# A minibinder against a clostridial ANTAR domain-containing protein

The binder covers one face of a helix in the target, an ANTAR domain-containing protein from Clostridia, together with neighbouring strand and loop residues. This surface runs from a largely hydrophobic patch to a cluster of basic side chains.

Target sequence: MVNIIVAFSSQKDGINIRNLLMRHGHNVVTVCTNGAAVSQAVDQMEGSDGIVVSGYKYQDMTYSDLLADLPDTWQMIVMASPGNLSHIFEYNVIKIPMPVKVYDLFTTLQAIETTIMRRRRKRREKPKERSSAERALLEHAKSLLMETKNMSEIEAHRYIQKCSMDNGTNMVETAQMVIEIYSQA

Starting binder sequence: NLDVYLQVFLQMTDDPEDRAEFILLYIYLKDPSKLTPEQREIGEKWYEEDKEDIPDFAKARYEEIRAQ

This is the structural model for those sequences.
């Protein structure tokens, strides 16, 4: 389920868009009337991804000012008059002309949500990214096994993986255990 | 719909290799006869790896092509 923030200077327009989106099964988490409120809502959702369905400008800023403040994980759609859309040059801003054609809006939203869901899946499929400290700890544990037990690097890695599975500990916790055991020998 | 899917993907994706491979899937769904066997294989691989995230209209088109 992809989070949607609706942001229009007119509260009436924002509520109408929310109701339209929700009737079609989309997850609107809040309706904002200014850019600062959007930034605050996104900050409260730290580490999340989503869509901002935005008007061209608000009392406090333009779509462009808000875009500069948003994390890369939040995709912006600007719904505005064709005249206003003609001033949007950011390649990563998706434009929908007002008055909205419902088919075009939902075709576009489906494409965006599909792309976000692919991003989420690709993050899960990548090898877990480890900090340099975590990598150093794992390398240290492997070195101790190689020195004290005459294991190859491959055998040491498999030993740590097996211990991780058998003990229900993650690789970092397991490496710490190995270091504690074999450093005292 | 396919054109919208391509346009949105390219607007949201910077990686040149992902963009190129997705374009091959797009051409495959439009008209696979315009692709070499190697290019068709790239498009098919993308589809099979990503199909849980592919829109229903694109899945329907893919199945149509495979049935030929």
């Amino acid at each position: 389920m992809v989070n949607i923030i609706v942001a229009f200077s007119s509260q009436k327009d924002g509520i109408n868009i929310r109701n339209l989106l929700m009737r079609h099964g989309h997850n609107v988490v809040t309706v904002c009337t200014n850019g600062a409120a959007v930034s605050q809502a996104v900050d409260q959702m730290e580490g999340s991804d989503g869509i901002v369905v935005s008007g061209y400008k608000y009392q406090d800023m333009t779509y462009s000012d808000l875009l500069a403040d948003l994390p890369d994980t939040w995709q912006m759609i600007v719904m505005a008059s064709p005249g206003n859309l003609s001033h949007i040059f950011e390649y990563n801003v998706i434009k929908i002309p007002m008055p909205v054609k419902v088919y075009d809006l939902f075709t576009t939203l489906q494409a965006i949500e599909t792309t976000i869901m692919r991003r989420r899946r690709k993050r899960r499929e990548k090898p877990k990214e480890r900090s340099s400290a975590e990598r150093a700890l794992l390398e240290h544990a492997k070195s101790l096994l190689m020195e004290t037990k005459n294991m190859s690097e491959i055998e040491a890695h498999r030993y740590i993986q097996k211990c991780s599975m058998d003990n229900g500990t993650n690789m970092v916790e397991t490496a710490q255990m190995v270091i504690e055991i074999y450093s005292q020998a | 719909n396919l054109d919208v899917y391509l346009q949105v993907f390219l607007q949201m994706t910077d990686d040149p290799e992902d963009r190129a491979e997705f374009i091959l899937l797009y051409i495959y769904l439009k008209d696979p006869s315009k692709l070499t066997p190697e290019q068709r294989e790239i498009g098919e691989k993308w589809y099979e790896e990503d199909k849980e995230d592919i829109p229903d209209f694109a899945k329907a088109r893919y199945e149509e092509i495979r049935a030929q």

Initially, the binder's first helix lies against target Ile94, Ala111, Ile112 and Thr115, while its acidic residues meet target Arg118, Arg121 and Lys122. All structures and binding effects described here come from calculation rather than experiment.

The starting design is the first lead. Mutations are always in the 68-residue binder, and every residue numbered above 68 belongs to the target.

## 1. M12T and E52W

Met12, in helix 1, packs against target Gln75, Ile94, Ile112, Thr115 and Arg119, and loop residue Glu52 forms a salt bridge with Arg121. With M12T and E52W, predicted binding is greatly reduced. Thr12 hydrogen-bonds to Thr115 but covers less surface, Trp52 lies against Arg118 instead of Arg121, and the binder shifts. Either mutation could be responsible.

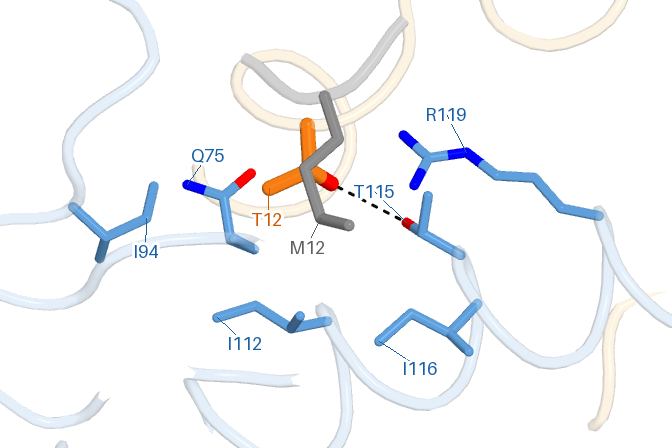
M12T beside target Ile94, Ile112, Thr115 and Arg119, with the old side chain gray, the new one orange and target residues blue. Here and below, any dashes link polar atoms that lie close in one sampled model; the description keeps to bonds found in a majority of the models.

## 2. Y5D and F9T

Y5D and F9T remove two aromatic rings from helix 1, where Tyr5 rests on target Thr114 and Phe9 grazes Thr115 and Arg118. The variant comes out far behind in the prediction. No reliable binding arrangement emerges, perhaps because small polar residues poorly replace this nonpolar bulk.

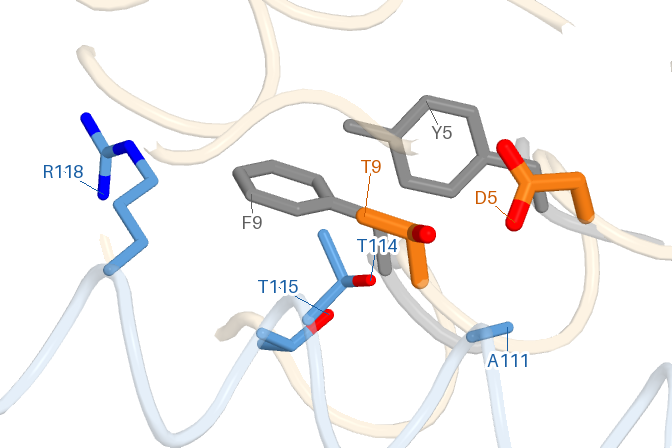
Y5D and F9T, overlaid on the earlier pose, near target Thr114, Thr115 and Arg118.

## 3. W46Y

Trp46, in helix 3, packs against target Arg118. W46Y gives a poorer predicted binder. The tyrosine keeps that contact and adds a hydrogen bond, but the pose moves, suggesting that the broader indole ring suits the arginine better.

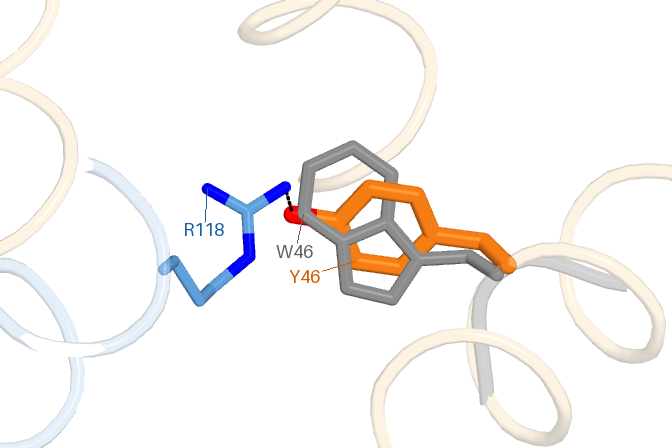
W46Y with target Arg118, the old binder overlaid on the new pose.

## 4. F9I

F9I alone changes Phe9, which only brushes target Thr115 and Arg118. The modelled interface deteriorates sharply. Ile9 packs on Ala111 and Thr114, while binder Val8 loses Ile94 and Ile112 as the pose shifts. The phenylalanine probably helps seat helix 1, despite its sparse contacts.

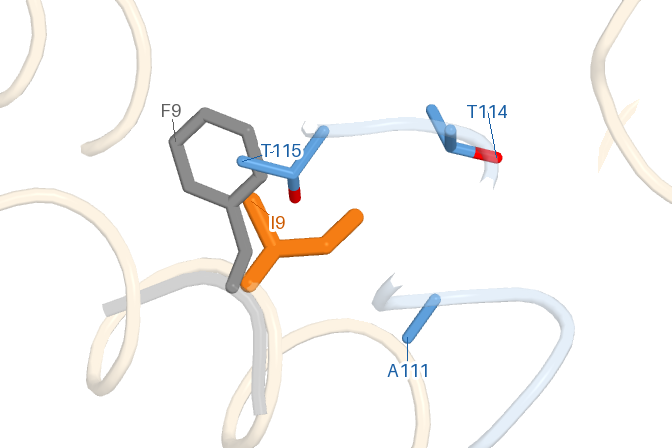
F9I near target Ala111, Thr114 and Thr115.

## 5. F9A and R19I

F9A removes the same lightly contacting ring, and R19I replaces a helix 2 arginine that skims target Tyr91. Predicted binding is much reduced. Ala9 scarcely reaches Thr115, Ile19 meets Met171, and binder Met12 leaves Ile94 in the shifted pose. This fits a need for Phe9, although R19I may contribute.

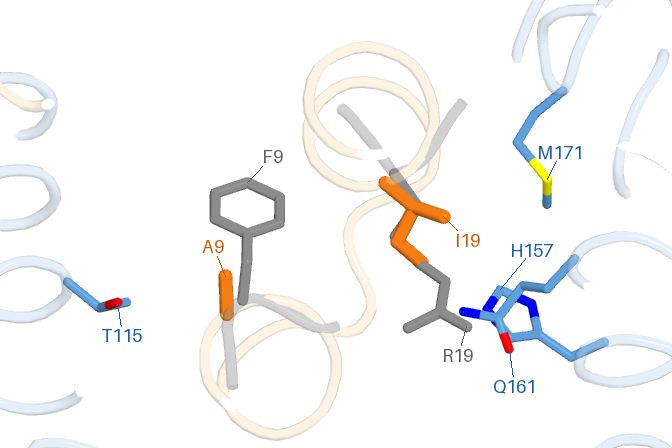
F9A and R19I with target Thr115 and Met171.

## 6. N1T and R19K

N1T alters the terminal Asn1, which hydrogen-bonds to target Tyr103 and packs on Thr107, while R19K alters the arginine near Tyr91. The variant falls behind in the prediction. Thr1 keeps only glancing contacts, and Lys19 pairs with Glu173 as the binder moves toward Arg130, Ser132 and Val172. These outlying contacts apparently bring no net benefit.

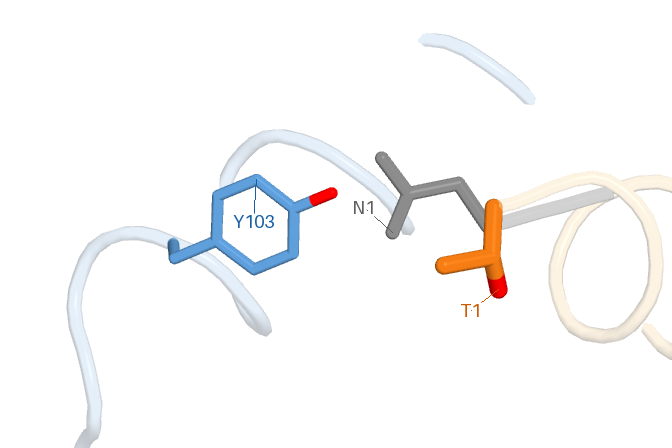
N1T beside target Tyr103.

## 7. V8F and F57Q

Val8 sits among target Ile94, Ala111 and Ile112, whereas Phe57, in helix 4, just reaches Gln110. V8F with F57Q yields a far poorer predicted binder, with no dependable pose. A phenyl ring may overfill the space that valine occupies, though the loss of Phe57 could also matter.

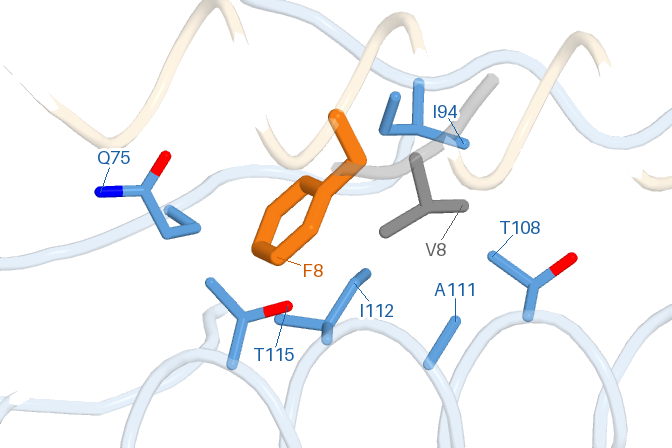
V8F among target Ile94, Ala111, Ile112 and Thr115.

## 8. Y5W and M12L

Y5W enlarges the ring resting on target Thr114, and M12L replaces the methionine that stretches from Ile94 to Arg119. The modelled interface deteriorates. Trp5 adds Ala111 and Leu12 retains most of methionine's partners, but the pose shifts and binder Asp53 loses its salt bridge to Arg121. The bulkier ring may be displacing the binder.

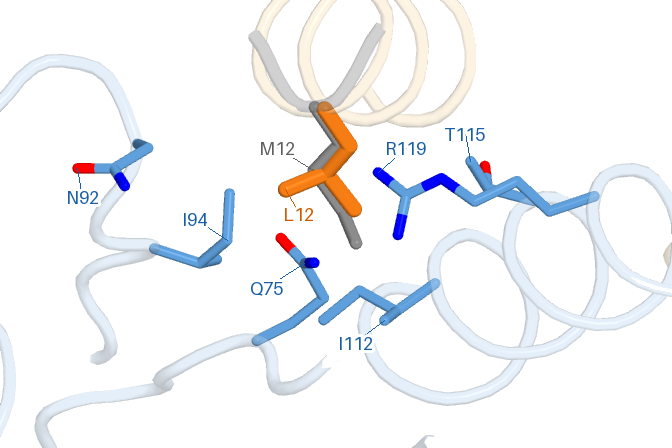
M12L with target Gln75, Ile94, Ile112, Thr115 and Arg119.

## 9. D50T and F57V

Asp50, in helix 3, forms salt bridges with target Arg118, Arg121 and Lys122, and Phe57 lightly touches Gln110. After D50T and F57V, predicted binding is reduced. In the altered pose, Thr50 engages only Arg118 and Val57 has no lasting contact. Threonine's limited reach and the missing ring are both plausible causes.

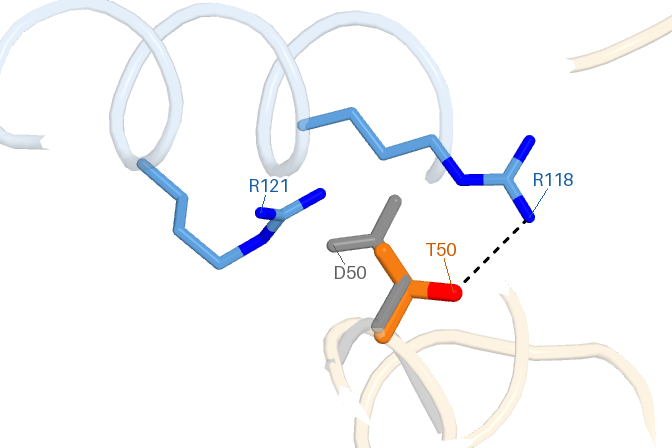
D50T beside target Arg118 and Arg121.

## 10. M12L and T13S

M12L again replaces the methionine spanning target Ile94 to Arg119, now with T13S at a loop position that grazes Thr115. The variant comes out ahead in the prediction and becomes the current lead. Leu12 packs on Gln75, Thr115, Ile116 and Arg119, while Ser13 makes no stable contact.

The binder also shifts. Its Val8 trades Ala111 for Thr115, Val4 and Tyr5 leave Thr107 and Thr114, and Gln7 gains hydrogen bonds to the backbone of Tyr91 and Val93. This reseating may explain the gain, but since M12L also appears in variant 8, leucine alone cannot be credited.

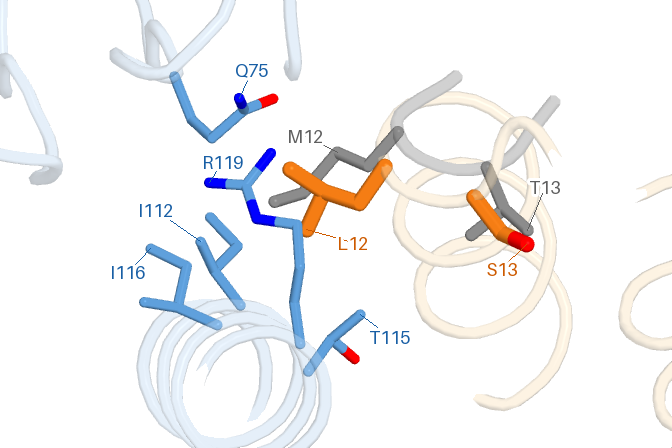
M12L and T13S near target Gln75, Thr115, Ile116 and Arg119.

## 11. Q39M and E49Q

Q39M and E49Q change two helix 3 residues that lack persistent target contacts in the current lead. Predicted binding is strongly reduced. Gln49 remains unengaged, but Met39 reaches Ala136, Leu137 and His140, and binder Gln7 loses both hydrogen bonds to the target backbone. The distant patch may draw the binder out of position.

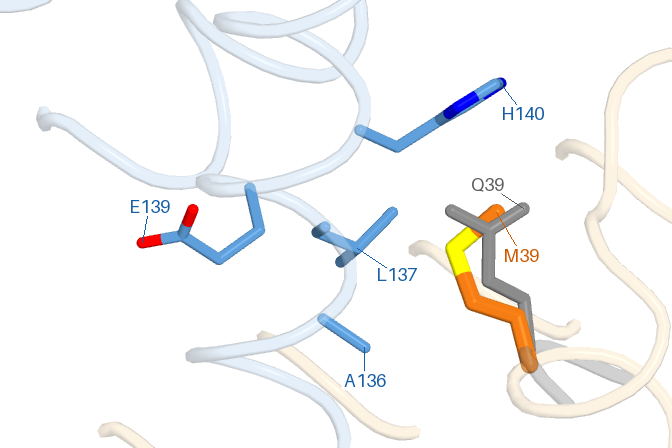
Q39M near target Ala136, Leu137 and His140.

## 12. D50N

D50N removes the charge from Asp50, which pairs with target Arg118, Arg121 and Lys122. The modelled interface improves, and the mutation is carried forward. Asn50 hydrogen-bonds to both arginines and still packs on Arg118. A charge is thus dispensable here, and asparagine may suit the site because it keeps aspartate's shape and, unlike threonine, engages both arginines.

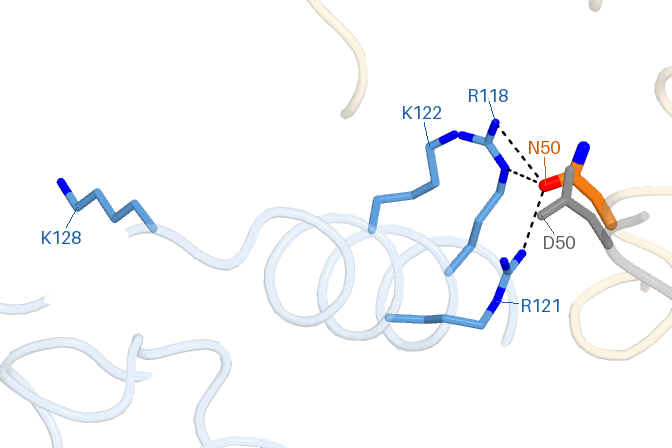
D50N with target Arg118, Arg121, Lys122 and Lys128.

## 13. N1P and E52Q

In the current lead, Asn1 hydrogen-bonds to target Tyr103 and Thr107, and Glu52 forms a salt bridge with Arg121. N1P with E52Q produces a better predicted binder, and both mutations are retained. Pro1 only brushes its neighbours, while Gln52 still packs on Arg121. Because polar interactions are lost, the contacts do not explain the gain.

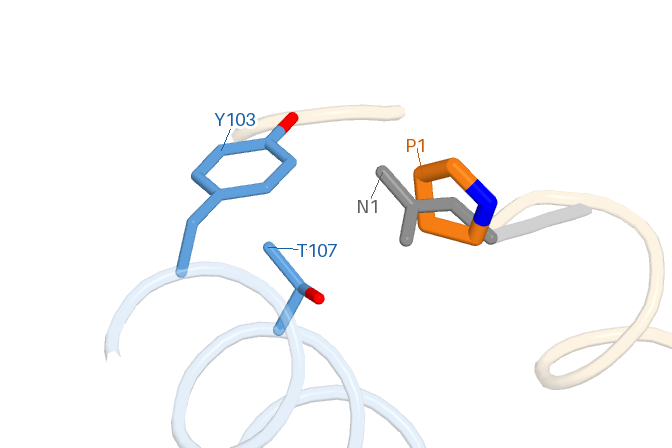
N1P beside target Tyr103 and Thr107.

## 14. Q7N and D18E

Q7N shortens Gln7, which hydrogen-bonds to the backbone of target Tyr91 and Val93, and D18E lengthens Asp18, a helix 2 partner of Arg118. The variant comes out behind in the prediction. Glu18 keeps the salt bridge, but Asn7 loses steady contact, so insufficient reach at position 7 is the likelier cause.

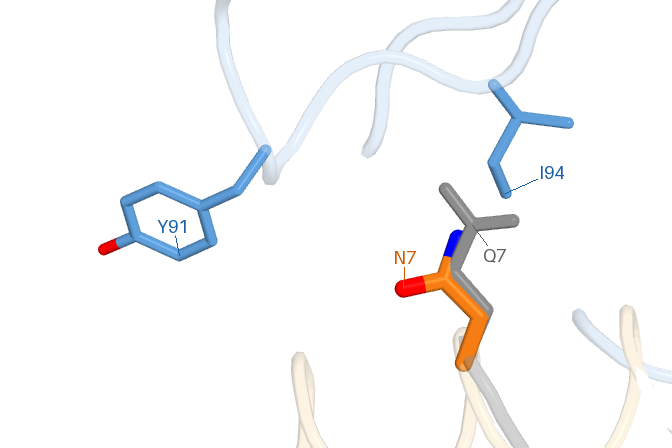
Q7N near target Tyr91 and Ile94.

## 15. V4L and F9H

Val4 now packs on target Thr108, and Phe9 on Arg118. With V4L and F9H, predicted binding is reduced. Leu4 adds Ile94 and His9 stays on Arg118, but binder Val8 loses Ile94, Tyr5 loses Ala111, and Gln7 loses its bond to Val93. Leucine may crowd its neighbours, or the more polar ring may support the helix less well.

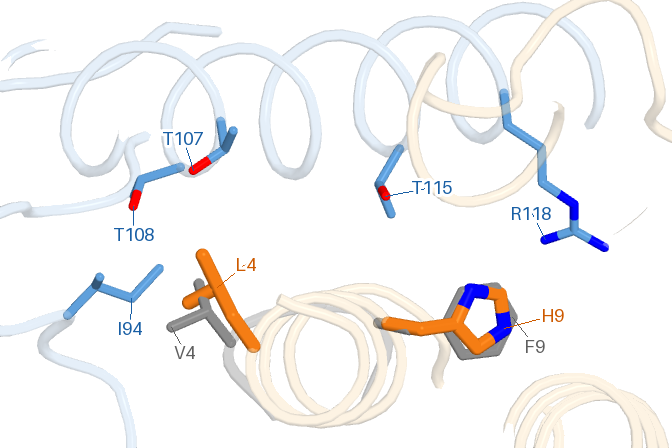
V4L and F9H with target Ile94, Thr108 and Arg118.

## 16. V8S and F9T

V8S and F9T replace Val8, set against target Ile94, Ile112 and Thr115, and Phe9, resting on Arg118. The modelled interface deteriorates severely. Ser8 hydrogen-bonds to Thr115 but loses Ile94, Thr9 leaves Arg118, and the shift costs binder Gln11 its bond to Tyr91. The new polar contacts probably cannot replace the lost nonpolar packing.

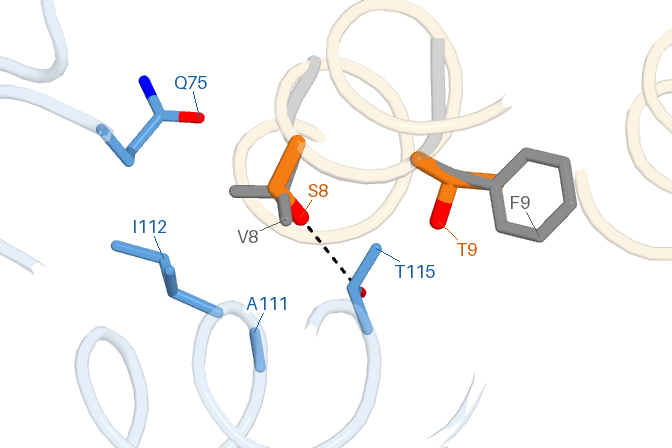
V8S and F9T near target Ala111, Ile112 and Thr115.

## What the target asks of a binder

The best design is variant 13, which carries N1P, M12L, T13S, D50N and E52Q. It is a far better predicted binder than the starting design, and its interface is modelled with confidence.

Final binder sequence: PLDVYLQVFLQLSDDPEDRAEFILLYIYLKDPSKLTPEQREIGEKWYEENKQDIPDFAKARYEEIRAQ

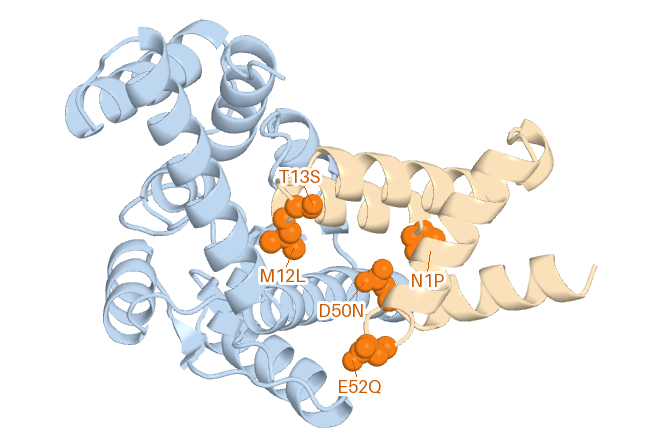
The final complex, with the target pale blue, the binder pale orange and side chains that differ from the start as orange spheres.

Along binder helix 1, the predictions favor compact hydrophobic residues, with Val4 on target Thr108, Val8 on Ile94, Ile112 and Thr115, and Leu12 on Gln75 and Thr115. Tyr5 covers Ala111, while the long amides of Gln7 and Gln11 reach the target backbone around Tyr91. Every variant replacing Phe9 fares worse, though only F9I tests that position alone.

Around target Arg118 and Arg121, the predictions favor a mixture of aromatic packing from Phe9 and Trp46, salt bridges from Asp18 and Asp53, and neutral amides at positions 50 and 52, with the clearest evidence for Asn50. Binder Pro55, Asp56 and Phe57 complete the interface between Thr107 and Thr114.

The changes to avoid, on these predictions, are shrinking Trp46, replacing Phe9, shortening Gln7, and placing a bulky or polar residue at position 8, although the last two rest on paired mutations. Variants that gain contacts far from the main site consistently fare worse in the models.